Client: The target is late endosomal/lysosomal adaptor and MAPK and MTOR activator 5, from Hydroidolina, and the binder is a nanobody.

Target sequence: MESKFQAQLEKLMKQDSVTGVVCGDSSGLPLAACGIATHRHAGLVSAIANQASKIFPSLNEVPIICIEGEKTNLLIRSEDKMVLGIFKTKV

Starting nanobody: EVQLVESGGGLVQPGGSLTLSCAASGFTVSLYSMAWYRQAPGKKRELVAGVGLFGSTEYMDSVKGRFTISRDNAKNSVYLQMNSLRAEDTAVYYCAARSILSTGYDYWGQGTLVTVSS

Computed backbone of the complex, before any changes:
Amino acid sequence: MESKFQAQLEKLMKQDSVTGVVCGDSSGLPLAACGIATHRHAGLVSAIANQASKIFPSLNEVPIICIEGEKTNLLIRSEDKMVLGIFKTKV
Amino acid sequence: EVQLVESGGGLVQPGGSLTLSCAASGFTVSLYSMAWYRQAPGKKRELVAGVGLFGSTEYMDSVKGRFTISRDNAKNSVYLQMNSLRAEDTAVYYCAARSILSTGYDYWGQGTLVTVSS
């Protein structure tokens, strides 16, 4: 398997407060996962991104989604035609 | 401290070519999505070309086939090769960088002027 995605996710893990990163394709196929993120998260973040894009169908783009938990924030966004989930500790 | 420094702008005749360079310091371009924007007088700044974290490129319709964005992570730089230039490409061109954690662009250069005129 091409490790390009895994290596890039590991670099993203070094940014402040990042505790996990996952990426998947638009169908939710897991491509890489690091930290507290697992391959199971790829399907979940892809599903959230797909439903969110339906809120603004005329924009023809995936919005950036921020989910704020008590201890952890999750940022979901499209990048390079993939869906990324970034887990961050709240500061 | 963070800087993006553009270079390579100038005066060129229609049909000519220029290569714009953007040298980054204070951060690593491989962790950022990079883009070139341009702004002509009296107009809004518009996206010209972008390159994502994993290498996907995108272009505005009017420059597809004429412009090529590339990044060189070893040189911490981004380039815009501009071919078949037209008068409507006249603008100040800006390099911009966006972290995956950001909703907007984190860093902008000061711009380089490109003038396409006879």
């Amino acid at each position: 398997m091409e490790s390009k995605f895994q290596a890039q996710l590991e670099k993203l893990m070094k940014q402040d407060s990042v505790t996990g990163v996952v990426c998947g394709d638009s169908s939710g196929l897991p491509l890489a996962a690091c930290g507290i993120a697992t391959h199971r998260h790829a399907g979940l973040v892809s599903a959230i991104a797909n439903q969110a894009s339906k809120i603004f169908p005329s924009l023809n783009e995936v919005p950036i989604i921020c989910i704020e938990g008590e201890k952890t924030n999750l940022l979901i966004r499209s990048e390079d035609k993939m869906v990324l989930g970034i887990f961050k500790t709240k500061v | 401290e963070v800087q993006l420094v553009e270079s390579g702008g100038g005066l060129v005749q229609p049909g000519g070519s220029l290569t714009l360079s953007c040298a980054a310091s204070g951060f690593t371009v491989s962790l950022y999505s990079m883009a070139w924007y341009r702004q002509a007088p009296g107009k809004k700044r518009e996206l010209v070309a972008g390159v994502g974290l994993f290498g996907s490129t995108e272009y505005m319709d009017s420059v597809k086939g004429r412009f090529t964005i590339s990044r060189d992570n070893a040189k911490n730089s981004v380039y815009l090769q501009m071919n078949s230039l037209r008068a409507e490409d006249t603008a100040v061109y800006y390099c911009a960088a966006r972290s995956i954690l950001s909703t907007g662009y984190d860093y902008w250069g000061q711009g380089t002027l490109v003038t396409v005129s006879s």

Where does the nanobody sit?

Consultant: On a site formed by a helix, several strands and nearby loops. The target offers hydrophobic residues, including F5, L9, L12, L84 and I86, alongside charged R77, E79, D80 and K88. All three of the nanobody's binding loops, CDR1 to CDR3, make contact. Numbering runs sequentially along each chain, without an antibody scheme. Every structure and binding outcome here is a computational prediction, not a measurement.

Client: Is I100Y, in CDR3, predicted to strengthen or weaken binding?

Consultant: It is predicted to weaken it. The binder's I100 nestles against target L12, R77, E79, L84 and I86, and its backbone hydrogen-bonds to R77. The mutant cannot be placed reliably, perhaps because tyrosine is too bulky for that space. The starting nanobody remains the working design.

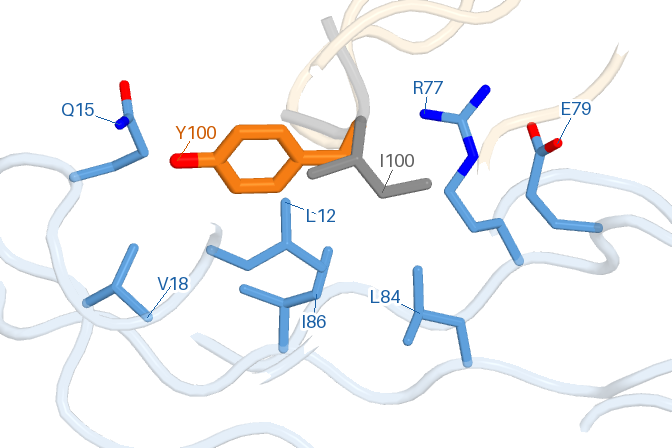
I100Y, with the old side chain gray, the new one orange, and target residues including L12, R77, L84 and I86 blue. Only one of the repeated predictions is pictured each time, with dashes for its possible hydrogen bonds; the text goes by what most predictions agree on, which may be fewer bonds.

Client: What happens to affinity when L101N and S102P enter CDR3?

Consultant: Predicted affinity falls. Binder L101 lies against target Q15, V18, I86 and K88, while the S102 backbone bonds to R77. No dependable pose emerges for the mutant. Asparagine may sacrifice hydrophobic contact and proline may distort the loop, but their effects cannot be separated.

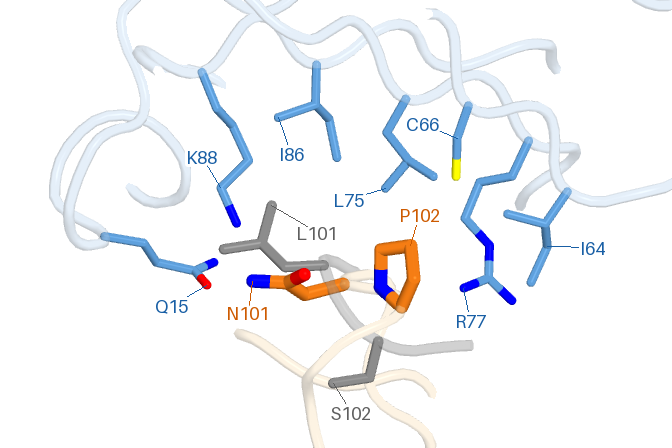
L101N and S102P near target Q15, R77, I86 and K88.

Client: Would I100D strengthen the binder's grip?

Consultant: No, the modelled grip is far weaker, with no trustworthy pose. Aspartate would put a negative charge where isoleucine meets target L12, L84 and I86, close to acidic E79. Burying it there is probably costly.

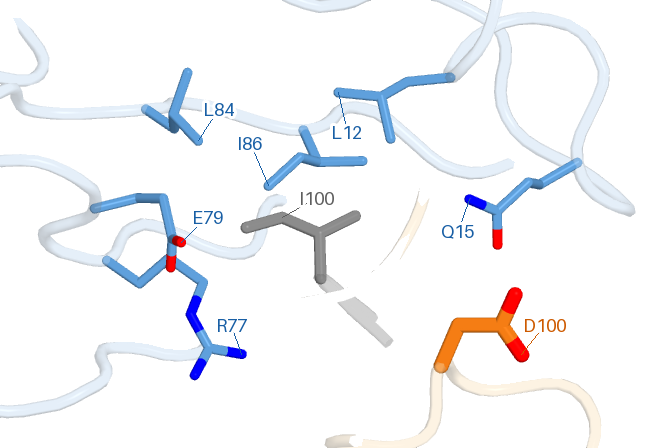
I100D laid onto the working design's pose, among target L12, R77, E79, L84 and I86.

Client: Is the version with S99T and L101E a better binder than the working design?

Consultant: No, they are predicted to be on par, so neither mutation is kept. Binder position 99 only grazes the target either way. E101 trades leucine's contacts for packing against target L75 and a salt bridge with K88, while binder I100 loses contact with E79. The charge pair may offset the lost packing.

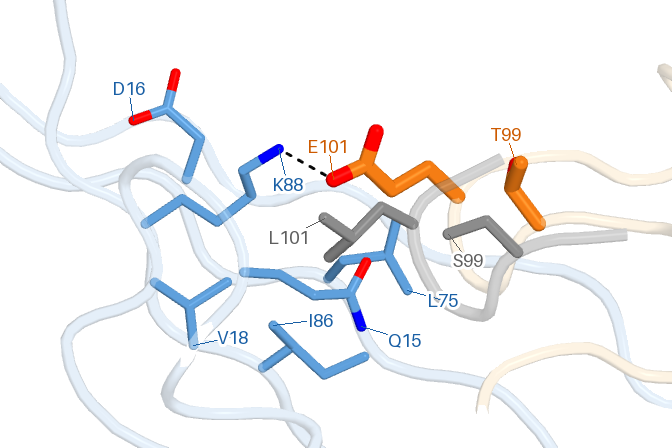
S99T and L101E with target Q15, V18, L75, I86 and K88.

Client: How does G52R, in CDR2, compare with the working design?

Consultant: It is expected to underperform. Binder G52 scarcely meets target E79 and D80. Arginine might seem suited to those acids, yet the mutant has no reliable placement. The loop may need glycine's small size or flexibility.

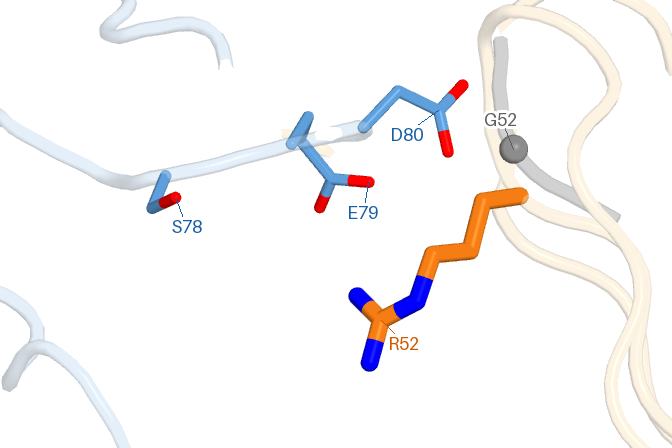
G52R beside target S78, E79 and D80.

Client: Is the mutant with L53H in CDR2 and R98Q in CDR3 predicted to be the better binder?

Consultant: No, it is predicted to be comparable, and the working design stands. H53 adds a hydrogen bond to target E79 but loses the backbone bond to D80. Q98 gives up the salt bridge with E79, while replacing a like-charge encounter with target R77 by a hydrogen bond. Binder S33 also loses its bond to E79, and F54 its contacts with D80. Gains and losses seem to cancel.

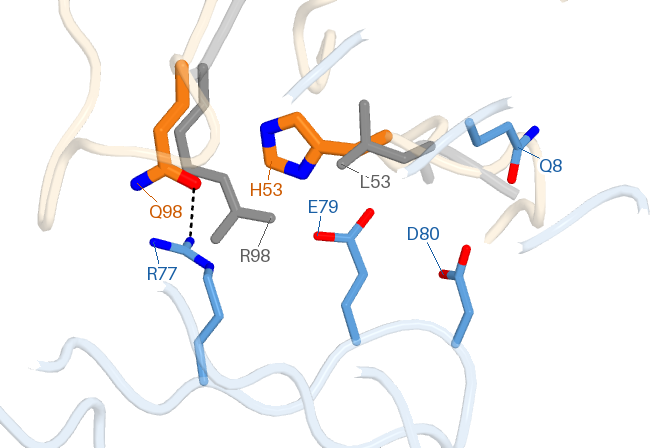
L53H and R98Q with target Q8, R77, E79 and D80.

Client: Are G52T and L101V together predicted to strengthen or weaken binding?

Consultant: They are predicted to weaken it, and the pose is uncertain. Threonine may crowd the glycine's place near target E79 and D80, or valine may fall short of leucine's contacts with V18 and I86. Either could be responsible.

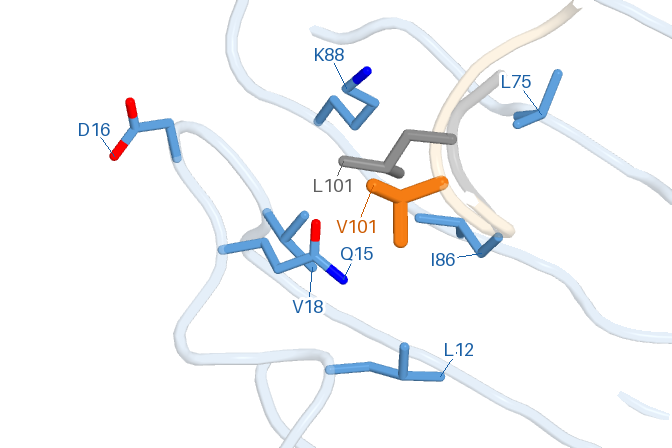
L101V near target Q15, V18, I86 and K88.

Client: What happens to affinity with L53N?

Consultant: Computed affinity holds steady, so leucine stays. Asparagine keeps the backbone bonds to target E79 and D80, still rests against E79, and adds a hydrogen bond to it. That bond may merely repay the cost of stripping water from both partners.

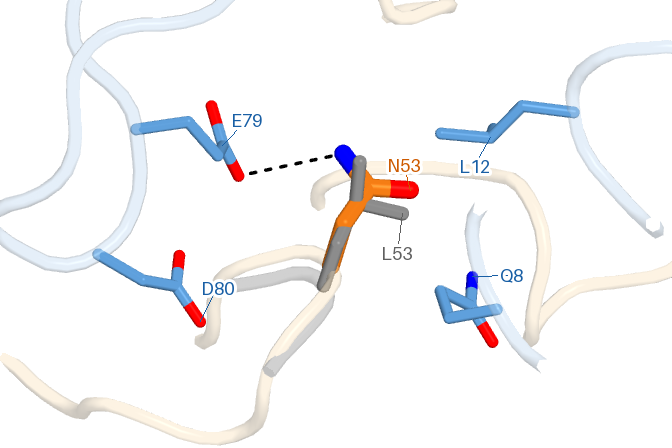
L53N with target Q8, L12, E79 and D80.

Client: Would S56R, in CDR2, tighten the grip?

Consultant: Yes, predicted binding strengthens, and S56R joins the working design. Arginine keeps serine's backbone bond and packing with target D80 and extends along K81. The added contact, perhaps helped by attraction to D80, seems to outweigh both the nearby positive charge of K81 and the loss of binder L53's backbone bond to D80.

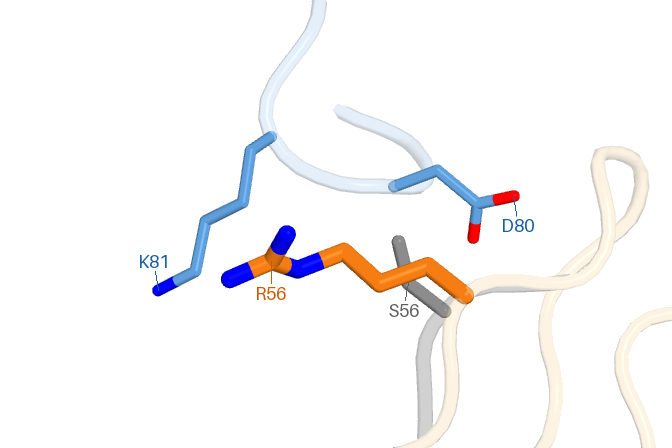
S56R beside target D80 and K81.

Client: Does combining I100V and L101F give a better binder than the working design?

Consultant: Yes, it is the better binder in the predictions, and both mutations are carried forward. V100 keeps the backbone bond to target R77 and packing against L84 and I86, but no longer packs against L12, R77 or E79. F101 covers Q15, V18 and I86 and also reaches K88, which leucine misses in the S56R design. Binder L53 gains a backbone bond to target Q8, while F54 loses contact with L84. A smaller residue beside a larger one may fit this surface better, though neither earns the credit alone.

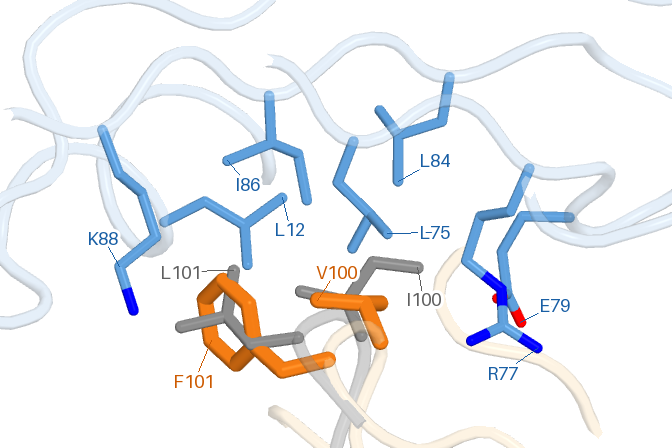
I100V and L101F with target L12, R77, L84, I86 and K88.

Client: How do G52R and F101L together affect the binder?

Consultant: This mutant is expected to underperform by a wide margin, and it has no credible pose. It removes the ring lying against target V18, I86 and K88 and again replaces the small glycine near E79 and D80. G52R is unfavorable alone in the starting design, so it probably contributes.

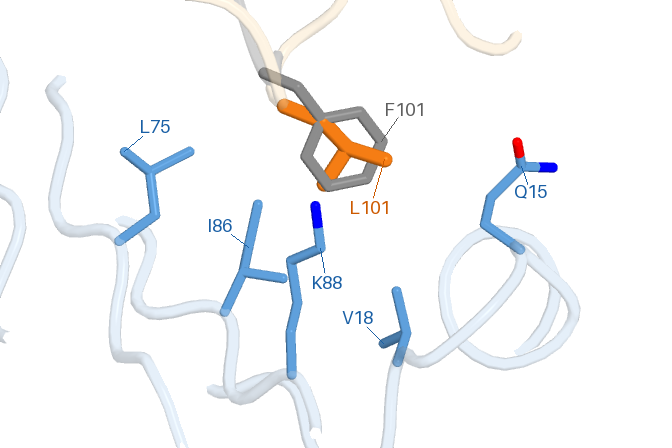
F101L near target Q15, V18, I86 and K88.

Client: Is the CDR2 mutant with G55R and R56N predicted to be better?

Consultant: No, it is predicted to be worse. Both positions keep their backbone bonds to target D80, but N56 loses contact with K81 and R55 adds nothing. Binder L53's backbone bond also switches from Q8 to D80. Arginine appears useful for what it touches from position 56, more than for simply adding charge to the loop.

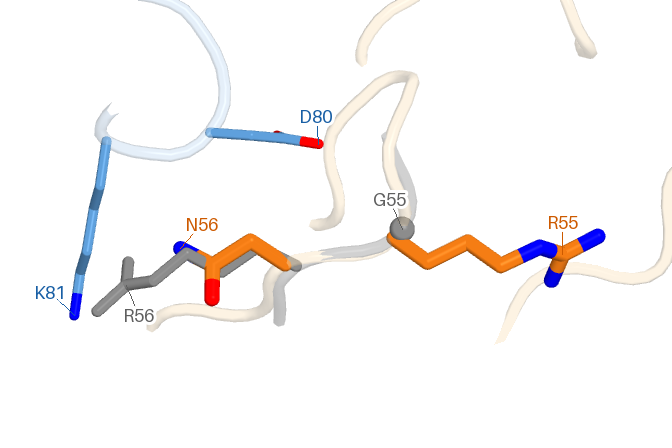
G55R and R56N beside target D80 and K81.

Client: Are F54W in CDR2 and S99P in CDR3 predicted to strengthen or weaken binding?

Consultant: They are predicted to weaken it greatly. Binder F54 sits among target F5, Q8, L9, E79, D80 and M82, whereas S99 only brushes R77. The mutant's placement is unresolved. Tryptophan may overfill the pocket, or proline may bend CDR3 out of shape.

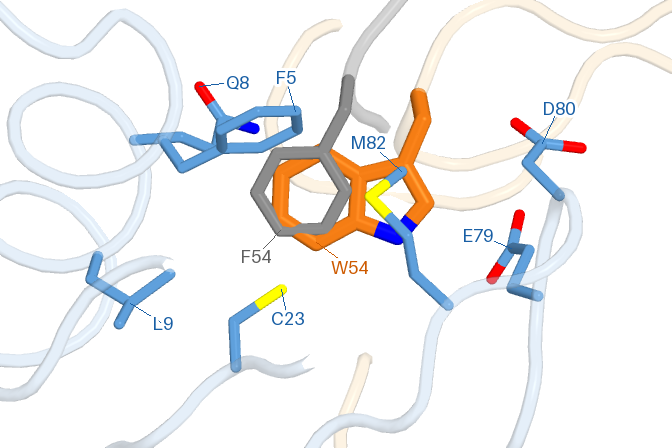
F54W among target F5, Q8, L9, C23 and M82.

Client: What happens to affinity when L31I and S33D enter CDR1?

Consultant: Predicted affinity falls sharply. I31 keeps contact with target K11 and adds L12 and Q15. D33, replacing a serine that hardly touches the target, forms a salt bridge with R77 but sits close to acidic E79. CDR2 rearranges too: F54 loses its hold on D80 and gains L84, F54 and G55 form backbone bonds to E79, and L53 stops packing against it. Repulsion or that rearrangement may be responsible, but the contacts alone do not explain so large a drop.

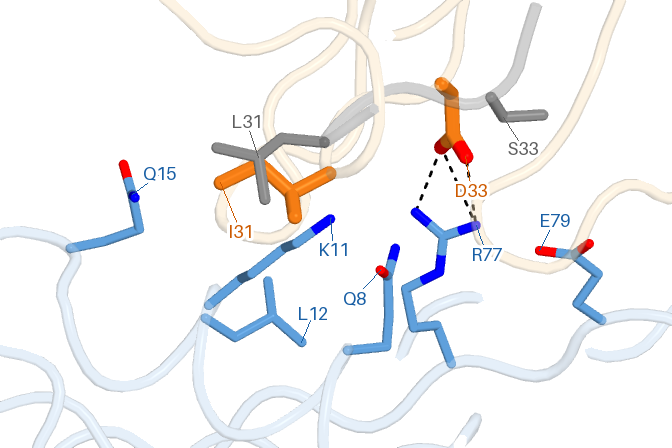
L31I and S33D with target K11, L12, Q15, R77 and E79.

Client: Would S30H in CDR1 with V100W in CDR3 strengthen the grip?

Consultant: No, the modelled grip is much weaker, with no convincing pose. Binder S30 makes a backbone bond to target Q8, and V100 fits against L84 and I86. Crowding by tryptophan would agree with the I100Y result, although histidine may share the blame.

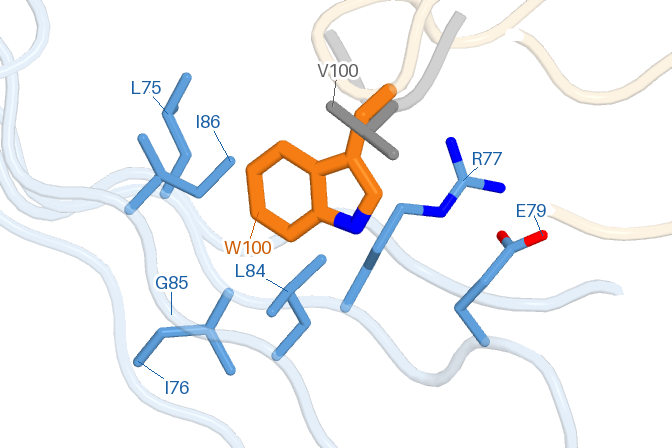
V100W near target R77, E79, L84 and I86.

Client: Is the version with L53F in CDR2 and T103S in CDR3 a better binder than the working design?

Consultant: Yes, it is predicted to bind better, and both mutations are kept. F53 retains the backbone bond to target Q8 and packing against Q8 and L12, but leaves E79. S103 only skims target I64, which threonine rests against. Meanwhile, binder F54 gains contact with C23, and V100 with L12 and E79. The benefit may come from these neighbors seating more closely, and cannot be assigned to either mutation alone.

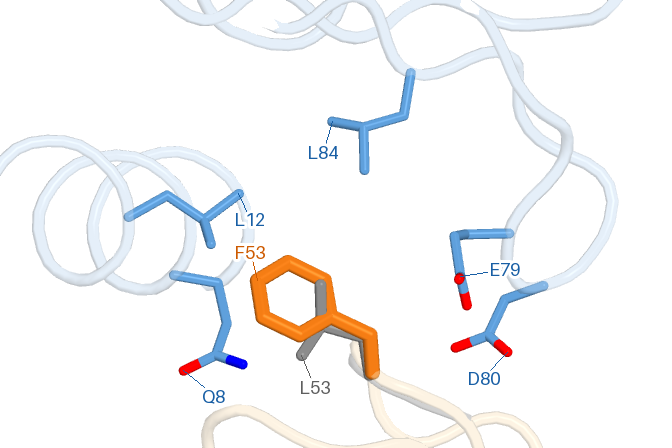
L53F with target Q8, L12, E79, D80 and L84.

Client: Which design is best overall?

Consultant: The one carrying L53F, S56R, I100V, L101F and T103S. It is predicted to bind far better than the starting nanobody, with a confidently modelled interface.

Final sequence: EVQLVESGGGLVQPGGSLTLSCAASGFTVSLYSMAWYRQAPGKKRELVAGVGFFGRTEYMDSVKGRFTISRDNAKNSVYLQMNSLRAEDTAVYYCAARSVFSSGYDYWGQGTLVTVSS

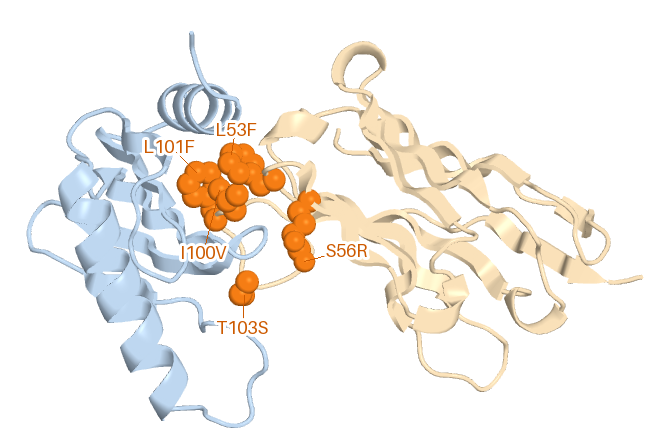
The whole final complex, with the target pale blue, the binder pale orange, and side chains that differ from the start as orange spheres.

Client: What does this target want from a binder?

Consultant: The predictions favor hydrophobic anchors of the appropriate size. In CDR2, phenylalanine at 54 fills the pocket around target F5, L9 and M82. Position 53 is more tolerant, with phenylalanine against Q8 and L12 in the best design. In CDR3, they favor a compact, branched hydrophobic residue at 100 against L84 and I86, paired with phenylalanine at 101 reaching V18 and K88.

Around these anchors, they favor arginine at 56 along target D80 and K81. The best design also keeps binder R98's salt bridge with E79, and backbone bonds from 30 and 53 to target Q8, from 54 through 56 to D80, and from 100 and 102 to R77.

They disfavor an acid or a large aromatic at 100, and arginine in place of G52. Threonine at 52, aspartate at 33, tryptophan at 54 and proline at 99 or 102 also look risky, though that evidence comes only from paired mutations.